Minibinder design against the Halobacillus WYL domain-containing protein

The target is a WYL domain-containing protein from Halobacillus.

Target sequence: MSDLMVRAKEEKAKIEIIYMSGQGTLTQRMIRVIAIRDTYILAYCFNRKEVRAFHTENILSAFPITNSRGVGA

Starting binder: GPSDSARERRRLRIVIGVIRRQIRDIKNARKLSRSDVRFIKRQNRRLLRYFERKFPPDDPDVIALKREFRRLMALLQ

Co-folded model of the target and the binder:
Amino acid sequence: MSDLMVRAKEEKAKIEIIYMSGQGTLTQRMIRVIAIRDTYILAYCFNRKEVRAFHTENILSAFPITNSRGVGA
Amino acid sequence: GPSDSARERRRLRIVIGVIRRQIRDIKNARKLSRSDVRFIKRQNRRLLRYFERKFPPDDPDVIALKREFRRLMALLQ
């Protein structure tokens, strides 16, 4: 488990992830980590406006979001 | 919705942008643990392999992805 996820949870930070579904589809999600488990995280998904489980090995990229994302894109 | 090919092209371009942002953030912040570096390397290798299976190797966006991936790996050494 990446220390990034632990720090994001502790800081209540929004992070951006690239997530691969069970069908191999990639999605870009903005999340706030709620809980970290052995094989998944529980996170509020801002795109879906709901809490979801994200399997850890299917989280392909993760970054804290700075406010600069809101300016450019 | 869009075709699978168009959707995958959009996602490839998103991932190129994500790697470019990873590079910028690392250059500016530098607060990565060894486990963070291992996670970033592993997951970006998986992203590269995913798109290499979906697109021909001479695809301009695949070439761009490979270039940004090499830049990221050099920063994480």

All structures and changes in binding described here come from computation, not measurement.

The first candidate is R11A+R21F. In the starting binder, Arg11 rests against target Leu26, while Arg21 forms a salt bridge with target Glu16 and a hydrogen bond to the backbone of target Pro64. After these mutations, predicted affinity is about the same. Neither new residue holds a steady contact, and the binder shifts, which may offset the losses. The starting design remains the incumbent.

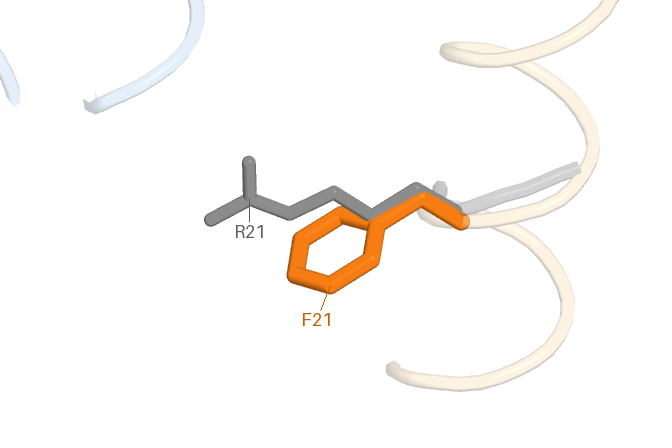
R21F, with the old binder overlaid on the new pose, the old side chain gray and the new orange; target residues, blue in other close-ups, are too distant to appear. These views use one predicted model apiece and draw its polar contacts as dashes; the text goes by what most predictions agree on, which may be fewer bonds.

Next is I14M+F39W. Binder Ile14 has no steady partner, and Phe39 lies against target Ser2 and Ile59. The modelled interaction benefits, and this candidate becomes the incumbent. Met14 reaches target Ile18 and Gln28, while Trp39 spreads across target Met1, Leu4, Ile59, Ser61 and Ala62. A longer, flexible chain and a broader ring probably cover more surface, though their contributions cannot be separated.

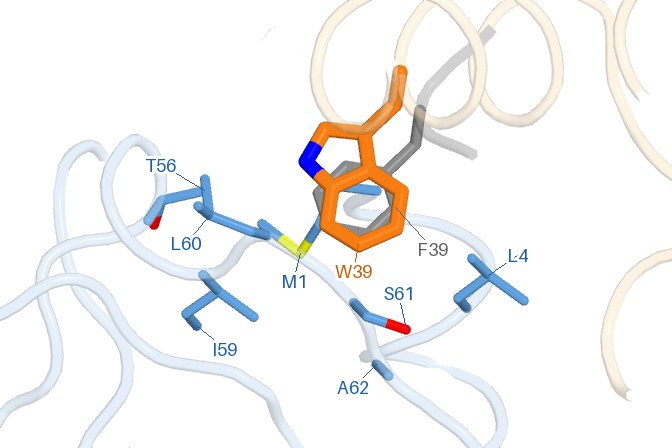
F39W among target Met1, Leu4, Ile59, Ser61 and Ala62.

V18I enlarges a binder valine that touches target Ile18. Here predicted binding suffers, and Val18 stays. The isoleucine meets the same target residue and finds no new partner, so its extra carbon may be awkward to accommodate.

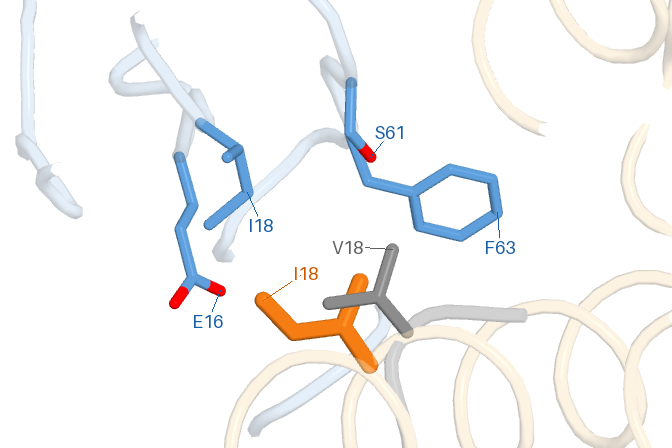
V18I beside target Glu16, Ile18, Ser61 and Phe63.

V18R+R46F changes that same valine along with binder Arg46, which hydrogen-bonds to the backbone of target Glu57 and lies along target Leu60. Afterward, computed affinity is far lower, and the incumbent stands. No reliable pose emerges. Placing a charge against a hydrophobic patch could be responsible, as could losing the backbone bond.

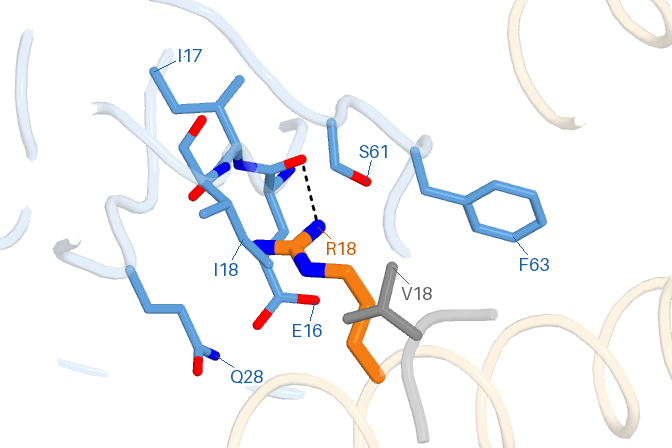
V18R with target Glu16, Ile18, Gln28, Ser61 and Phe63.

R46H changes only the arginine that meets target Glu57 and Leu60. The predicted interaction suffers greatly, so Arg46 is kept. The binder cannot be placed with confidence; histidine, shorter and mostly uncharged, plausibly cannot reproduce arginine's reach toward Glu57.

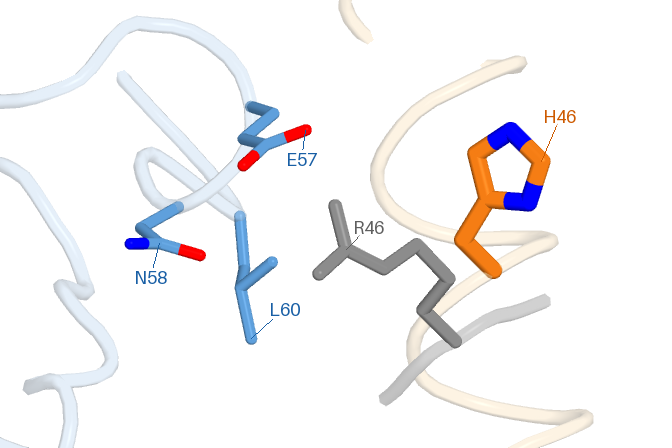
R46H with target Glu57, Asn58 and Leu60.

Q22L replaces a binder glutamine that leans on target Phe63. With this mutation, modelled binding worsens, and the candidate is dropped. Leucine only grazes target Ser61 and Phe63, and binder Asp25 loses its contact with that ring. Added hydrophobicity alone seems not to suit this spot.

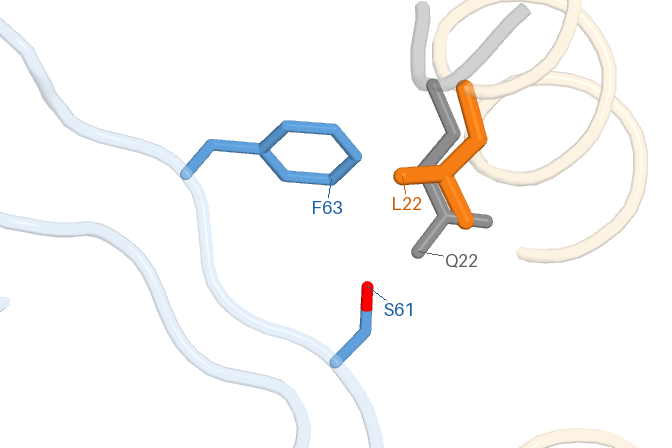
Q22L beside target Ser61 and Phe63.

D36S removes a binder aspartate that touches target Leu4 and pairs with target Arg7, but also sits near the like charge of target Asp3. After D36S, expected affinity is lower, and Asp36 stays. Serine merely brushes target Met1, and binder Val18, Arg21 and Gln22 lose contacts on the other helix. The aspartate may do enough to position the binder to outweigh the repulsion.

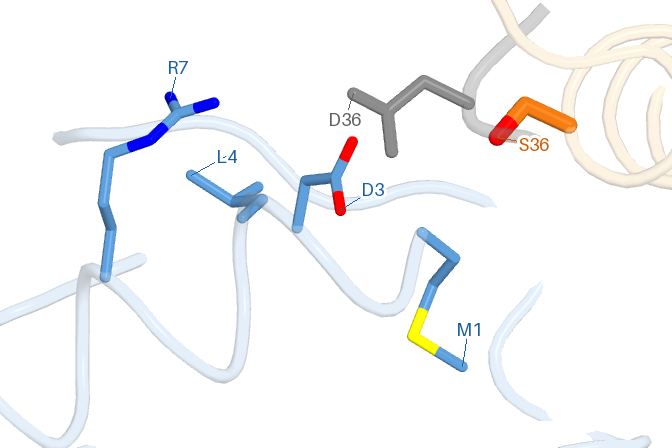
D36S among target Met1, Asp3, Leu4 and Arg7.

Y50I shrinks a binder tyrosine that covers target Met20 and Leu26. The computed interaction benefits, and the mutation joins the incumbent. Ile50 makes only glancing contact with target Met20 and Leu60, while binder Val15 now meets target Ile18 and some other contacts disappear. Less bulk may let the helices settle differently, but the contacts give no clear explanation.

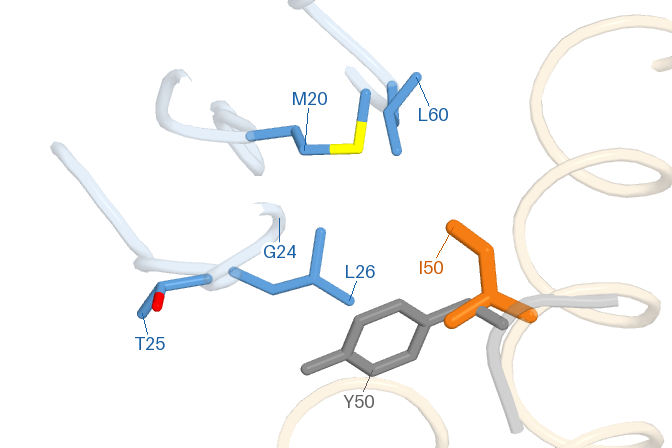
Y50I near target Met20, Leu26 and Leu60.

F51Y adds a hydroxyl to the binder ring that rests on target Leu26. Predicted binding is essentially unaffected, and Phe51 is retained. Tyrosine keeps the same contact, suggesting that the hydroxyl is tolerated but adds little.

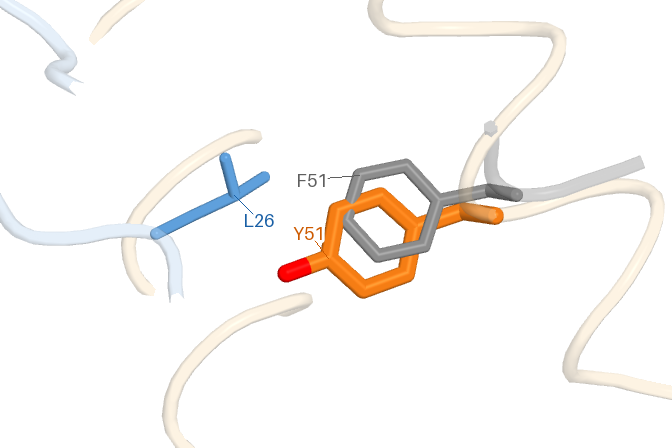
F51Y beside target Leu26.

Q22H returns to binder Gln22, which in the incumbent hydrogen-bonds to target Ser61 and touches target Phe63. After Q22H, predicted affinity is higher, giving a new incumbent. Histidine hydrogen-bonds to target Glu16 and Ser61 and fits against target Ser61, Ala62 and Phe63. A flat, polar ring apparently offers both packing and hydrogen bonding, a combination leucine lacks.

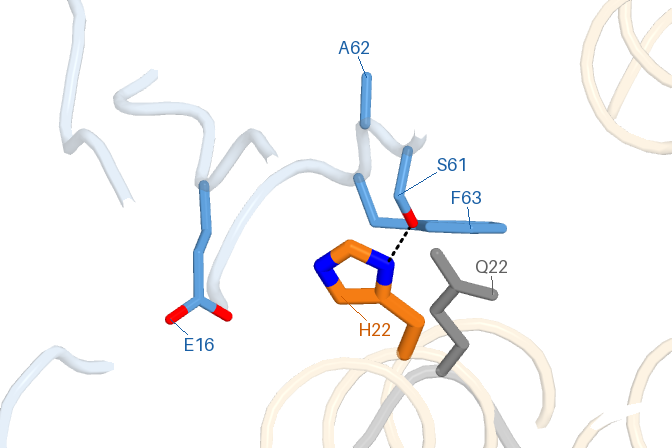
Q22H among target Glu16, Ser61, Ala62 and Phe63.

R21K+W39Y alters the binder's salt bridge to target Glu16 and the tryptophan lying over target Ser2, Ile59 and Ala62. The modelled interaction suffers badly, and neither mutation is kept. Lys21 preserves the bridge, while Tyr39 hydrogen-bonds to the backbone of target Thr56 and Ile59. Those bonds may be a poor trade for tryptophan's broad packing, although lysine could share the blame.

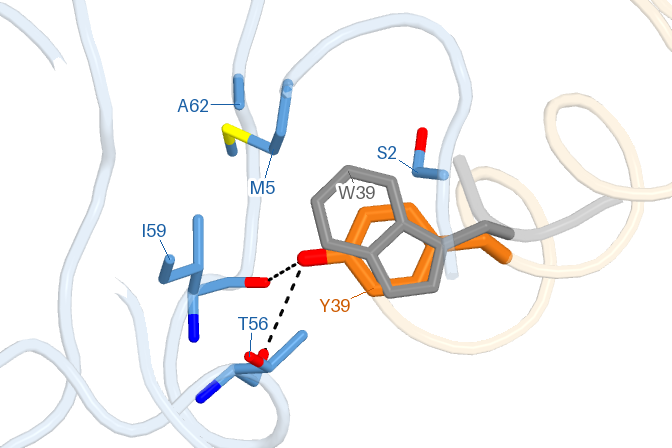
W39Y among target Ser2, Met5, Thr56, Ile59 and Ala62.

M14Y puts a ring in place of the binder methionine that runs along target Thr27 and Gln28. In this case computed binding falls sharply, and Met14 stays. Tyrosine contacts target Ile18 instead, while binder Val15 and Val18 lose contacts. The rigid ring probably disturbs its neighbours where methionine can bend to fit.

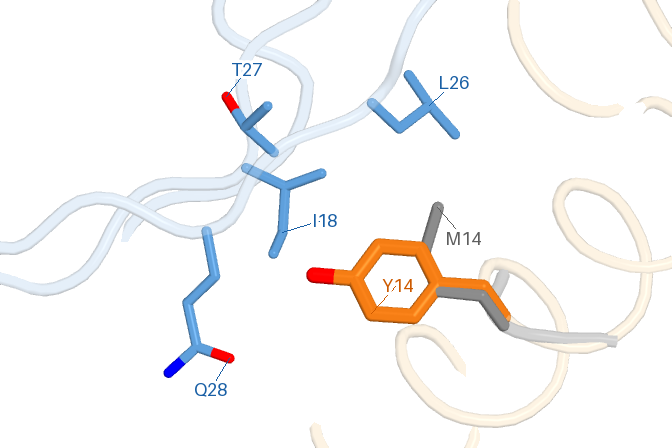
M14Y with target Ile18, Leu26, Thr27 and Gln28, the old binder overlaid on the new pose.

R21Q+F51W neutralizes the binder's partner for target Glu16 and enlarges the ring on target Leu26. After this pair, expected affinity is much lower, and the incumbent is unchanged. Without a trustworthy pose, a lost salt bridge and crowding at Leu26 are only possible causes.

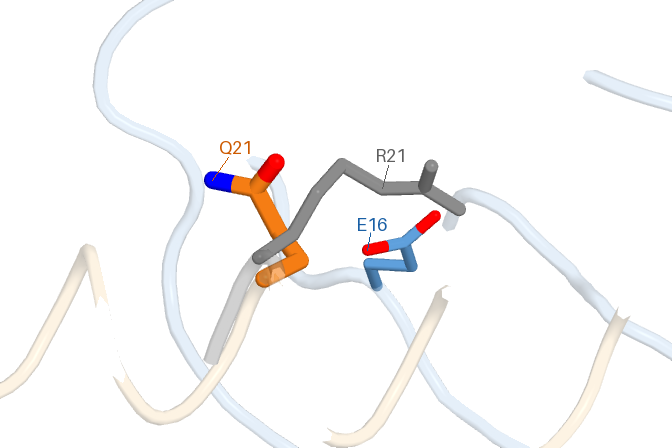
R21Q with target Glu16, the variant overlaid on the earlier design's pose.

L47V shortens a binder leucine that spans target Ile18, Leu26 and Leu60. The predicted interaction suffers, so Leu47 remains. Valine retains only the Leu60 contact and seems too short to bridge this hydrophobic patch on the target's strands.

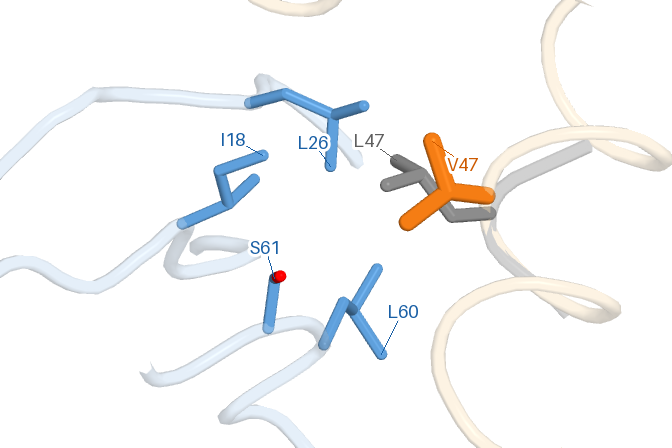
L47V among target Ile18, Leu26, Leu60 and Ser61.

V18I+R21E enlarges the binder valine now touching target Glu16, Ile18 and Gln28, and reverses the charge paired with Glu16. Modelled binding deteriorates greatly, and the candidate is set aside. The isoleucine touches only target Ile18. Binder Glu21 finds a salt bridge with target Arg69 but sits close to Glu16, so repulsion likely adds to the cost seen with V18I alone.

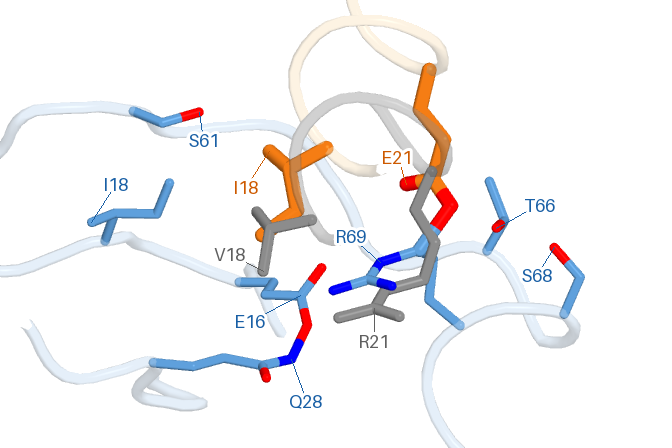
V18I+R21E with target Glu16, Ile18, Gln28 and Arg69.

M14I+I40F restores the binder's original isoleucine where methionine meets target Thr27 and Gln28, and enlarges Ile40, which only skims target Leu4. With both in place, computed affinity is far lower, and the incumbent holds. Phe40 reaches target Phe63, but Ile14 scarcely meets Gln28, and binder His22 loses its bond to target Glu16. Lost reach at position 14, added bulk at 40, or both could account for this.

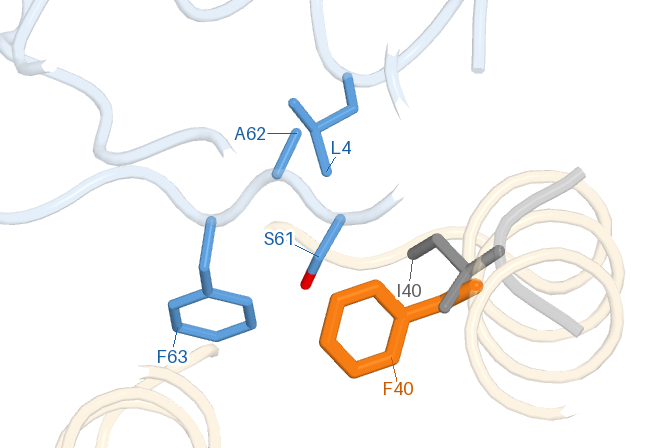
I40F near target Leu4, Ser61, Ala62 and Phe63.

V15L+R21L places leucines where binder Val15 touches target Ile18 and Arg21 pairs with target Glu16. The interaction is predicted to suffer severely, and both mutations are discarded. The pose is too uncertain to show why, though crowding at position 15 and the missing charge are both plausible.

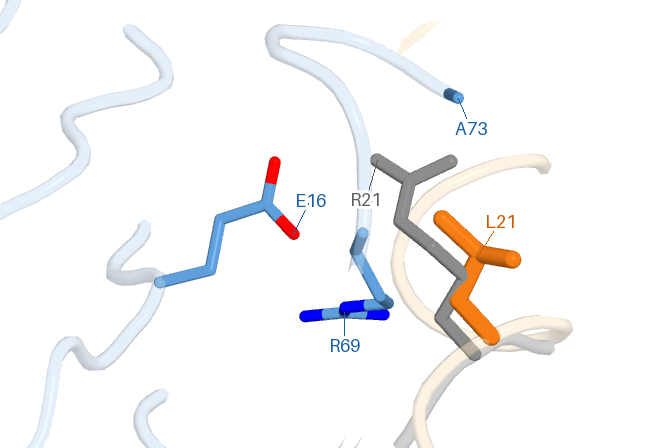
R21L with target Glu16, Arg69 and Ala73.

K31G+Q43F changes a binder loop lysine whose backbone hydrogen-bonds to target Arg7, and a glutamine that bonds to the backbone of target Glu57 and Ile59 while touching Leu60. Here expected binding is far worse, and neither is adopted. There is no dependable pose to inspect. Phenylalanine cannot make glutamine's hydrogen bonds and glycine may loosen the loop, so either could contribute.

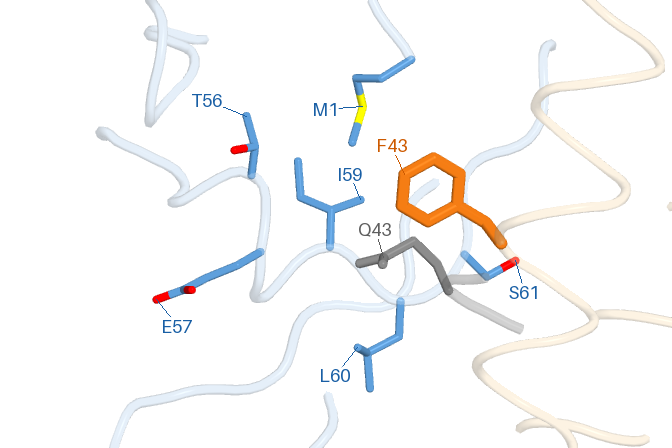
Q43F with target Glu57, Ile59, Leu60 and neighbouring residues.

R11E+V15A reverses the charge of binder Arg11, now only brushing target Thr25 and Leu26, and trims the valine on target Ile18. After these mutations, predicted affinity is far higher, and the candidate becomes the incumbent. Glu11 lies against Leu26 and hydrogen-bonds to its backbone. Ala15 hardly reaches Ile18, but binder Met14 now contacts both Ile18 and Leu26. Alanine may make room for methionine while glutamate secures the strand, though neither is tested alone.

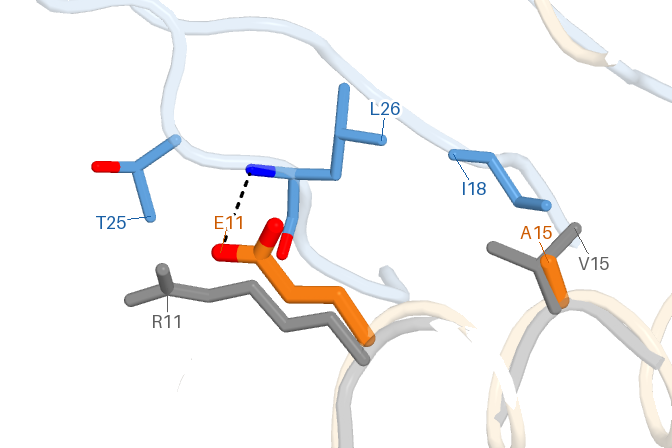
R11E+V15A beside target Ile18, Thr25 and Leu26.

The best design overall carries R11E+I14M+V15A+Q22H+F39W+Y50I. It has a confidently modelled interface and is predicted to bind far better than the start.

Final binder: GPSDSARERRELRMAIGVIRRHIRDIKNARKLSRSDVRWIKRQNRRLLRIFERKFPPDDPDVIALKREFRRLMALLQ

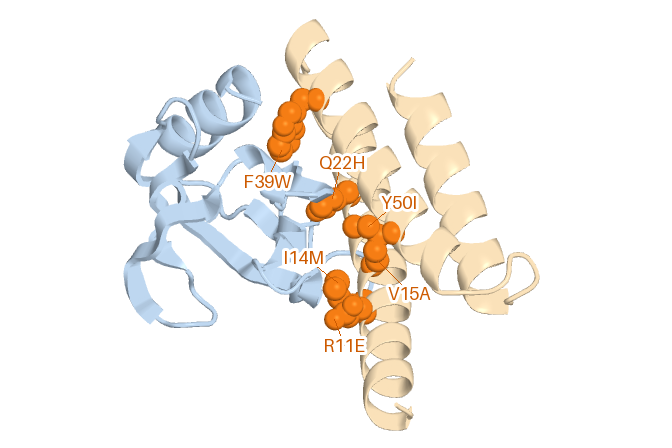
The final complex, with the target pale blue, the binder pale orange and side chains that differ from the start as orange spheres.

Against this target, the predictions favor closely sized hydrophobic side chains over the target's Ile18, Leu26 and Leu60. The binder supplies a flexible Met14, a compact Val18, a full-length Leu47 and a phenylalanine at 51, where tyrosine does about as well. Beside these, they favor isoleucine over tyrosine at 50, and a small Ala15 together with a Glu11 that bonds to the target backbone.

Toward the target's Ile59 to Phe63 stretch and its N-terminus, they favor a polar ring at binder position 22 and a broad tryptophan at 39, though the tryptophan is only ever changed alongside another residue. Binder Asp36 meets the start of the target's first helix, and Gln43 and Arg46 hydrogen-bond to the target backbone at Ile59 and Glu57. Binder Arg21 opposite target Glu16 looks worth keeping, with some doubt: every replacement comes with a second mutation, and one such pair is neutral in the starting design.

The predictions argue against tyrosine at binder position 14, extra bulk at 18, leucine at 22 and shorter side chains at 36, 46 or 47. More tentatively, they discourage a negative charge facing target Glu16, and phenylalanine in place of side chains that hydrogen-bond to the target's backbone.